# Designing a minibinder against a Bacteroidota N-acetyltransferase

The target, an N-acetyltransferase from Bacteroidota: MIRIAVQDDYSHLIDIWLEASIKAHHFIDSSFWINSAQKMKDIYLPSSKTWILEDESNSIKGFVSVVDDHIAALFISPAHQAEGYGSALLQFIKTKCDQLSLNVYALNEQAIHFYQKHGFRIIEEMLDENTGATDCRMEWKQKYI

The starting design, a 76-residue minibinder: QPMTKAEVLDEVEDLLAQMIALSQAGKTDSPEFKALREQLRRIASEHGFEEYFTQGDGDEELRAFIIRIWQEYFKQ

A model of the two together, with the target as the first chain:
Amino acid sequence: MIRIAVQDDYSHLIDIWLEASIKAHHFIDSSFWINSAQKMKDIYLPSSKTWILEDESNSIKGFVSVVDDHIAALFISPAHQAEGYGSALLQFIKTKCDQLSLNVYALNEQAIHFYQKHGFRIIEEMLDENTGATDCRMEWKQKYI
Amino acid sequence: QPMTKAEVLDEVEDLLAQMIALSQAGKTDSPEFKALREQLRRIASEHGFEEYFTQGDGDEELRAFIIRIWQEYFKQ
């Protein structure tokens, strides 16, 4: 049950984004994510195309935000991770794009393994000057040609 | 005293929020919007973000800049 996000959803999406980001990024002070939450809601989310995954009770389990062929965000509520929701959202986005890219911190090993399982490859590693951490650019391409 | 990267990001985001408000009001051709865009361009040039600007206009350029900041500062 995947639908396009509307403005009334953004507060809930930010709660998911914040909780998941803090959990996944122990190497970054949680205040970074907390201080960015309002800006993610007001500046960044409205600039993307966002799809929501809901269960049968209309409970939001996760979302994916895409800009052109770039996955800017893919987050599942921490309480519902490892239940196939991330795979469902990613498979949905793959039906809409011939290739996809994303950026992920190298220390977010769970996310890297998730994307590699789904046919993404690391194509570049870079020093993130803002955090001092290494990040990775990952890509996937459709194989029908 | 040079600004920290966090201070630069905060200032950029403050300008972006003001420009978004004007864009939502249909005022991307206004003198106020153009003044904010020039401030953003100046900060971007001073701090290595000038390449985030595209050759689009008003709303298209603003959106492209926001997306480049998102990709640079908010990774998965």

The site combined a helical stretch of the target, including F32, S36, K39, M40, I43 and Y44, with strands carrying V67, H70, N103, Y105, D128 and D135. The binder met it with helix 1, helix 3 and a short C-terminal tail.

All structures and binding effects described here were computed, and none has been tested by experiment. Each trial changed the template, meaning the best design up to that point, and was compared with it.

## Helix 3 and its neighbours

Trial 1 combined E13L, Y73L and K75F. Binder E13 had lain against target K39, I43 and Y44, with a salt bridge to K39 and a hydrogen bond to Y44. Binder Y73 had touched target N130, while binder K75 had rested on target N103 and Y105 and paired with D128 and D135. With these changes, the target was predicted to be held far more weakly, and no reliable bound arrangement emerged. Replacing charged partners with hydrophobic groups was a plausible cause, though no single change could be blamed.

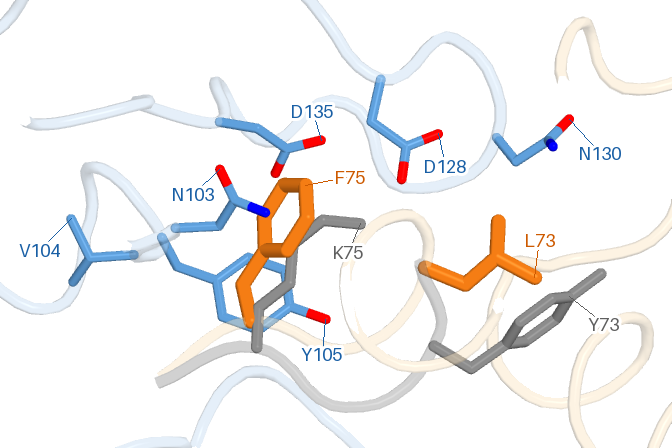
K75F and Y73L near target N103, Y105, D128, N130 and D135, with old side chains gray, new ones orange and target residues blue. In every panel, a dashed line is a polar contact in that particular model; a bond that most other predictions lack is treated as absent in the text.

Trial 2 made I66N in helix 3, where the isoleucine had packed against target I43 and Y44. The change sharply weakened predicted affinity, leaving the binder's placement uncertain. Asparagine's polar amide was probably a poor match for that nonpolar surface.

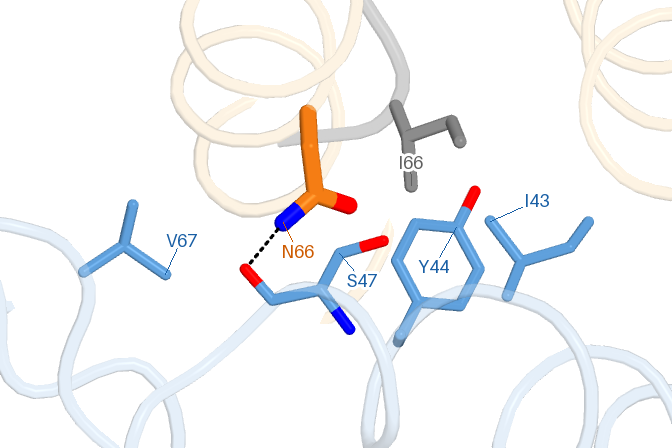
I66N beside target I43, Y44, S47 and V67.

Trial 3 made Q71N, shortening a helix 3 side chain that had leaned on target H70. This variant was expected to bind far worse, again without a trustworthy model of the complex. So modest a contact did not explain so large an effect, although asparagine's lower tendency to form helix may have contributed.

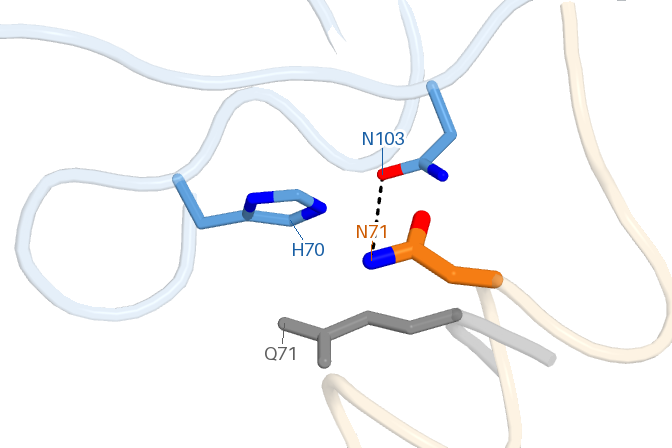
Q71N beside target H70 and N103.

## Around target Y44

Trial 4 made F74W at the start of the tail, where the phenylalanine had nestled among target F32, S36, M40 and Y44. With tryptophan introduced, the model showed roughly steady binding, so the template stayed. The larger ring kept those neighbours and added a hydrogen bond to target Y44. Elsewhere, binder A17 reached target I43, and binder W70 traded target L45 for V67. The pocket apparently had room for a bigger aromatic without rewarding it.

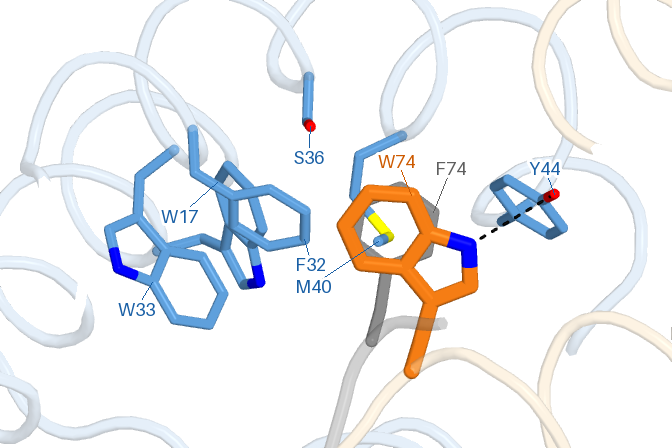
F74W among target W17, F32, W33, S36, M40 and Y44.

Trial 5 made I69L, at a helix 3 position that had touched target Y44. Here predicted binding was about the same, and the change was not kept. Leucine met the same ring, suggesting that the exact branching mattered little.

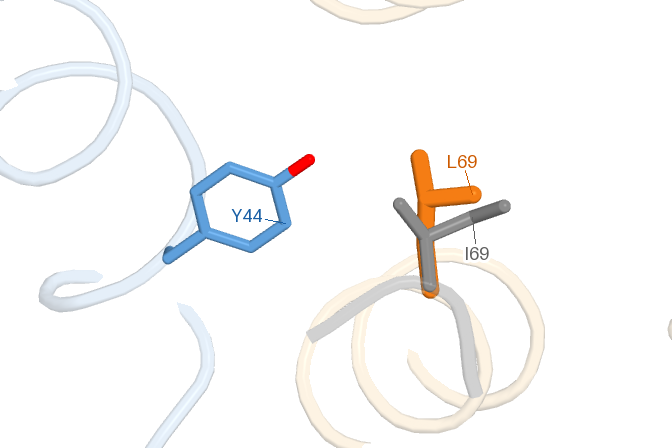
I69L beside target Y44.

Trial 6 made E13R, reversing the charge of the helix 1 residue that had bonded to target K39 and Y44. With this change, the target was expected to be held more weakly. Arginine still lay against target K39 and I43, but the salt bridge and hydrogen bond were gone. Binder L9 and I20 picked up contacts, while binder R63 and W70 lost some. Putting a positive charge beside a lysine was the likely cost.

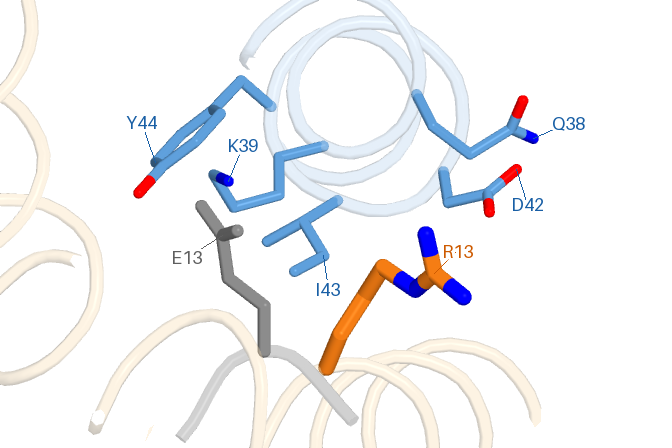
E13R beside target K39, D42, I43 and Y44.

Trial 7 combined R63E, I69E and F74L. Binder R63 had hydrogen-bonded to the backbone of target S47, binder I69 had touched target Y44, and binder F74 had occupied the pocket beside it. The combination weakened computed affinity. Binder E63 sat near the like charge of target D68, and binder E69 still lay on target Y44. The leucine reached target W17 and W33 but left M40. Binder Y73 moved against target F32 and Y44, while binder E13 and I66 lost Y44. Either charge repulsion or this repacking could have been responsible.

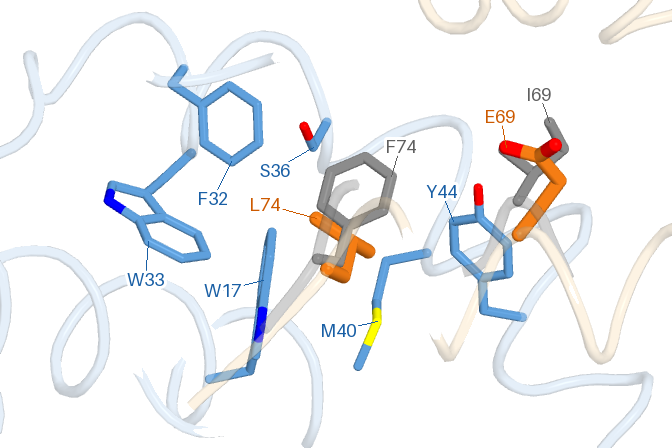
F74L and I69E near target W17, F32, W33, S36, M40 and Y44.

## Helix 1 and the tail

Trial 8 made I20V in helix 1, where the isoleucine had packed against target I43. The variant was predicted to bind better and became the template. Valine only grazed target D42, I43 and S47, while binder A17 settled onto I43. Binder R63 lost its hydrogen bond to target S47, and binder W70 its contact with target L45. The smaller side chain may have let helix 1 seat more comfortably, but the contacts gave no clear explanation.

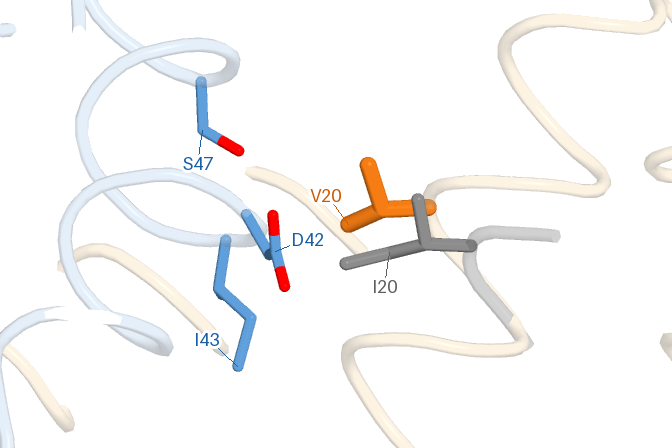
I20V near target D42, I43 and S47.

Trial 9 combined V20H, I67W and K75A. Binder V20 had skimmed the surface around target I43, binder I67 had touched target V67, and binder K75 had bridged target D128 and D135. With these introduced, the prediction was much looser binding, with no dependable placement. Added bulk at positions 20 and 67 might have crowded the interface, and alanine could form no salt bridges, but these effects could not be separated.

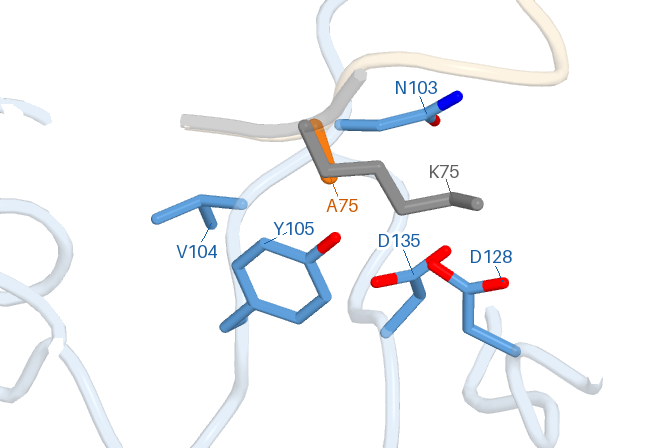
K75A near target N103, Y105, D128 and D135.

Trial 10 made F74Y, adding a hydroxyl to the ring that had sat among target F32, S36, M40 and Y44. Here the change raised predicted binding, and it joined I20V in the template. Tyrosine preserved the packing and hydrogen-bonded to target S36. Since tryptophan's bond to target Y44 had brought no gain, the benefit probably lay in reaching this particular partner with a ring that already fitted.

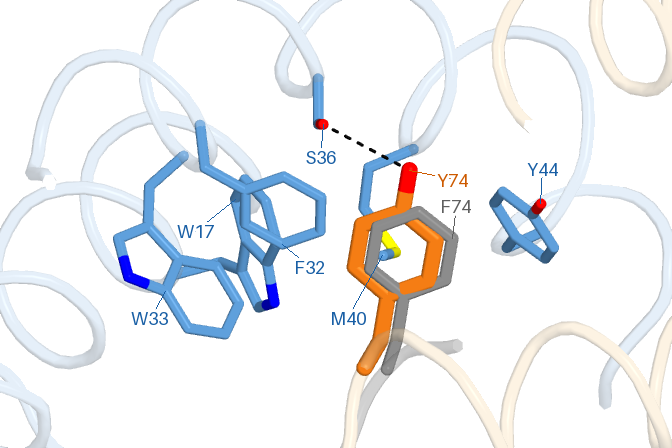
F74Y among target F32, S36, M40 and Y44.

Trial 11 combined D14L, A17W and Y74P. Binder D14 had formed a salt bridge with target K39, binder A17 had touched target I43, and binder Y74 had packed in the pocket and bonded to target S36. With all three adopted, the modelled hold on the target was far weaker, and no convincing complex formed. The lost charge, a bulky tryptophan in an alanine's space, and a proline that removed the ring and constrained the backbone were all possible causes.

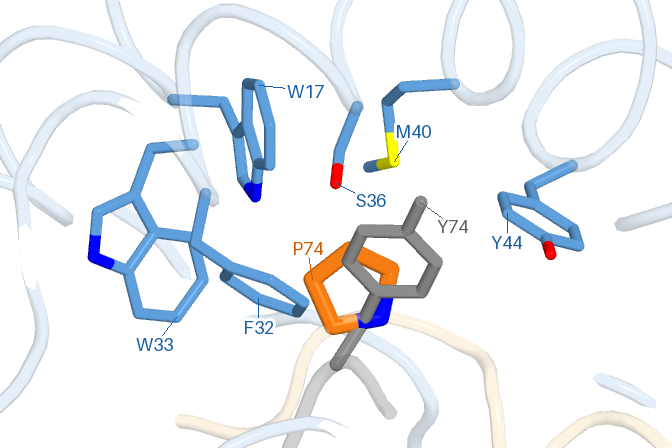
Y74P near target F32, S36, M40 and Y44.

## Helix 3 and the acidic patch

Trial 12 made I66T, where the isoleucine had been touching target I43, Y44 and S47. This left predicted affinity essentially as it was, and the template stood. Threonine kept target Y44 and S47 but lost I43. Unlike asparagine, it retains isoleucine's beta branch and a methyl group, which may explain why one polar replacement was tolerated and the other was not.

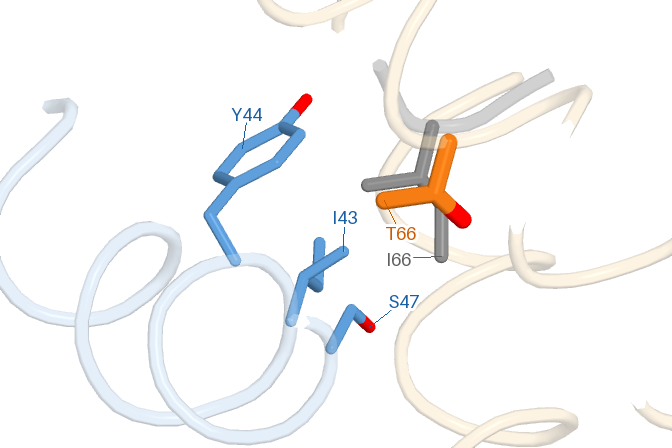
I66T beside target I43, Y44 and S47.

Trial 13 made K75N in the tail, where the lysine had lain along target N103 and Y105 and paired with D128 and D135. The variant was computed to bind worse. Asparagine packed against target N103, V104 and Y105 and hydrogen-bonded to D135, but the salt bridges vanished, as did the bond from binder Y74 to target S36. A short, neutral amide seemed an inadequate substitute for a positive charge at this acidic patch.

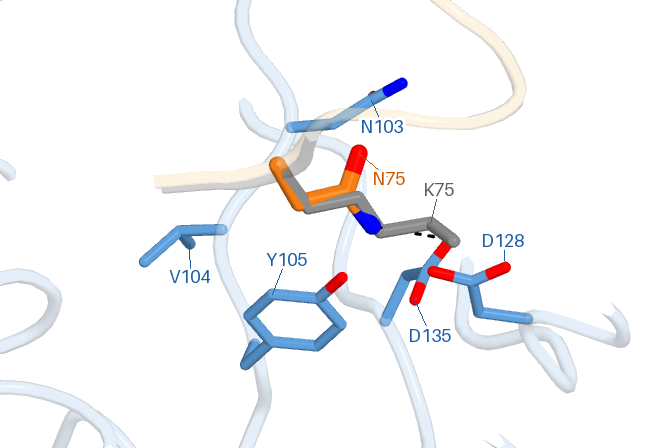
K75N beside target N103, V104, Y105, D128 and D135.

Trial 14 combined I66T, Y73R and K75R. Binder I66 had packed on target I43, Y44 and S47, binder Y73 had only brushed target F32 and Y105, and binder K75 had paired with the target aspartates. With these introduced, the model showed little change in binding, and none was carried forward. Threonine again lost target I43, binder R73 stayed peripheral, and binder I69 slipped off target Y44. Binder R75 preserved the salt bridges, consistent with charge mattering more there than which basic residue supplied it.

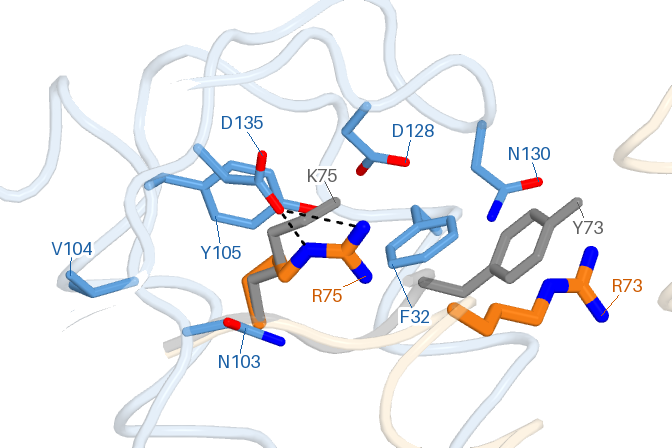
K75R and Y73R near target F32, Y105, D128, N130 and D135.

## Near target K39, V67 and I43

Trial 15 combined D10N, T54V and I67A. Binder D10 had formed a salt bridge with target K39, binder T54 had sat in a loop with no consistent target contact, and binder I67 had touched target V67 and H70. Here the changes raised predicted binding, and all three entered the template. The asparagine hydrogen-bonded to target K39, the valine made no lasting contact, and the alanine kept target V67 but released H70. Alanine may have eased crowding or stabilized helix 3, but the contacts did not account for the gain, and no one change could be credited.

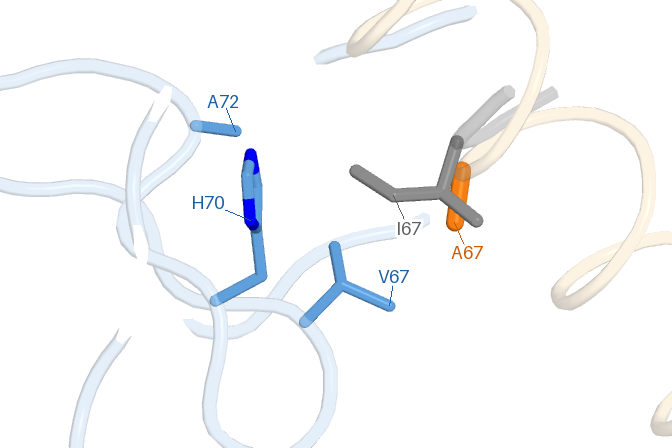
I67A beside target V67, H70 and A72.

Trial 16 made I66T on this template, where the isoleucine still met target I43, Y44 and S47. With the change, the target was predicted to be held about equally tightly, so isoleucine stayed. Threonine this time kept all those neighbours, while binder V20 gained target I43 and binder W70 lost target V67. The smaller branched residue again seemed adequate without offering an advantage.

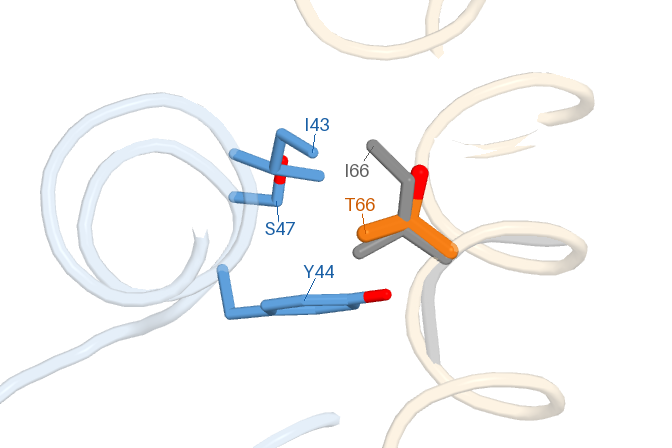
I66T beside target I43, Y44 and S47.

## The resulting complex

The best design came from trial 15 and carried D10N, I20V, T54V, I67A and F74Y. It was predicted to bind far better than the starting design, with a confidently modelled interface.

Its sequence: QPMTKAEVLNEVEDLLAQMVALSQAGKTDSPEFKALREQLRRIASEHGFEEYFVQGDGDEELRAFIARIWQEYYKQ

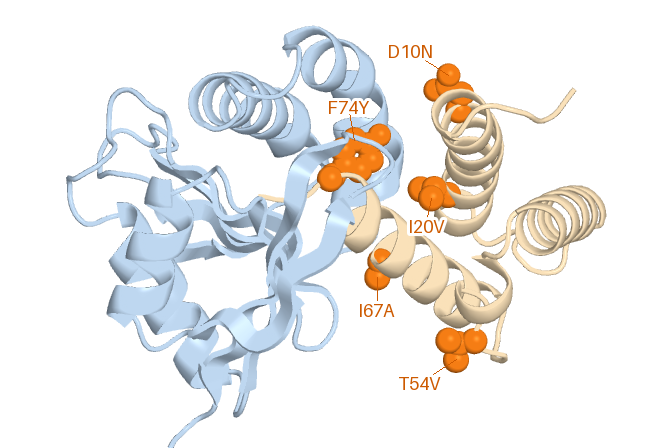
The whole final complex, with the target pale blue, the binder pale orange and side chains that differ from the start shown as orange spheres.

## What this target wants from a binder

The predictions favored an aromatic residue at binder position 74, best of all a tyrosine that could pack among target F32, M40 and Y44 and bond to S36. They favored a long, positive side chain at position 75, facing target D128 and D135, and glutamate at position 13, facing target K39 and Y44. Position 66 suited a beta-branched residue against target I43 and Y44, while position 69 accepted isoleucine or leucine. Valine was preferred to isoleucine at position 20. Alanine at 67 and asparagine at 10 were supported only as part of a combination with T54V.

Binder W70, lying among target M40, Y44, S48, S65 and A72, and binder Q76, hydrogen-bonded to target H25, I71, N103, Y105 and Y115, also looked central, though neither was varied.

The models argued against arginine at binder position 13 and asparagine at 66, 71 or 75. Less firmly, because the evidence came from combined changes, they disfavored bulky residues at 17, 20 and 67, a nonaromatic residue at 74, and an acidic residue near target D68.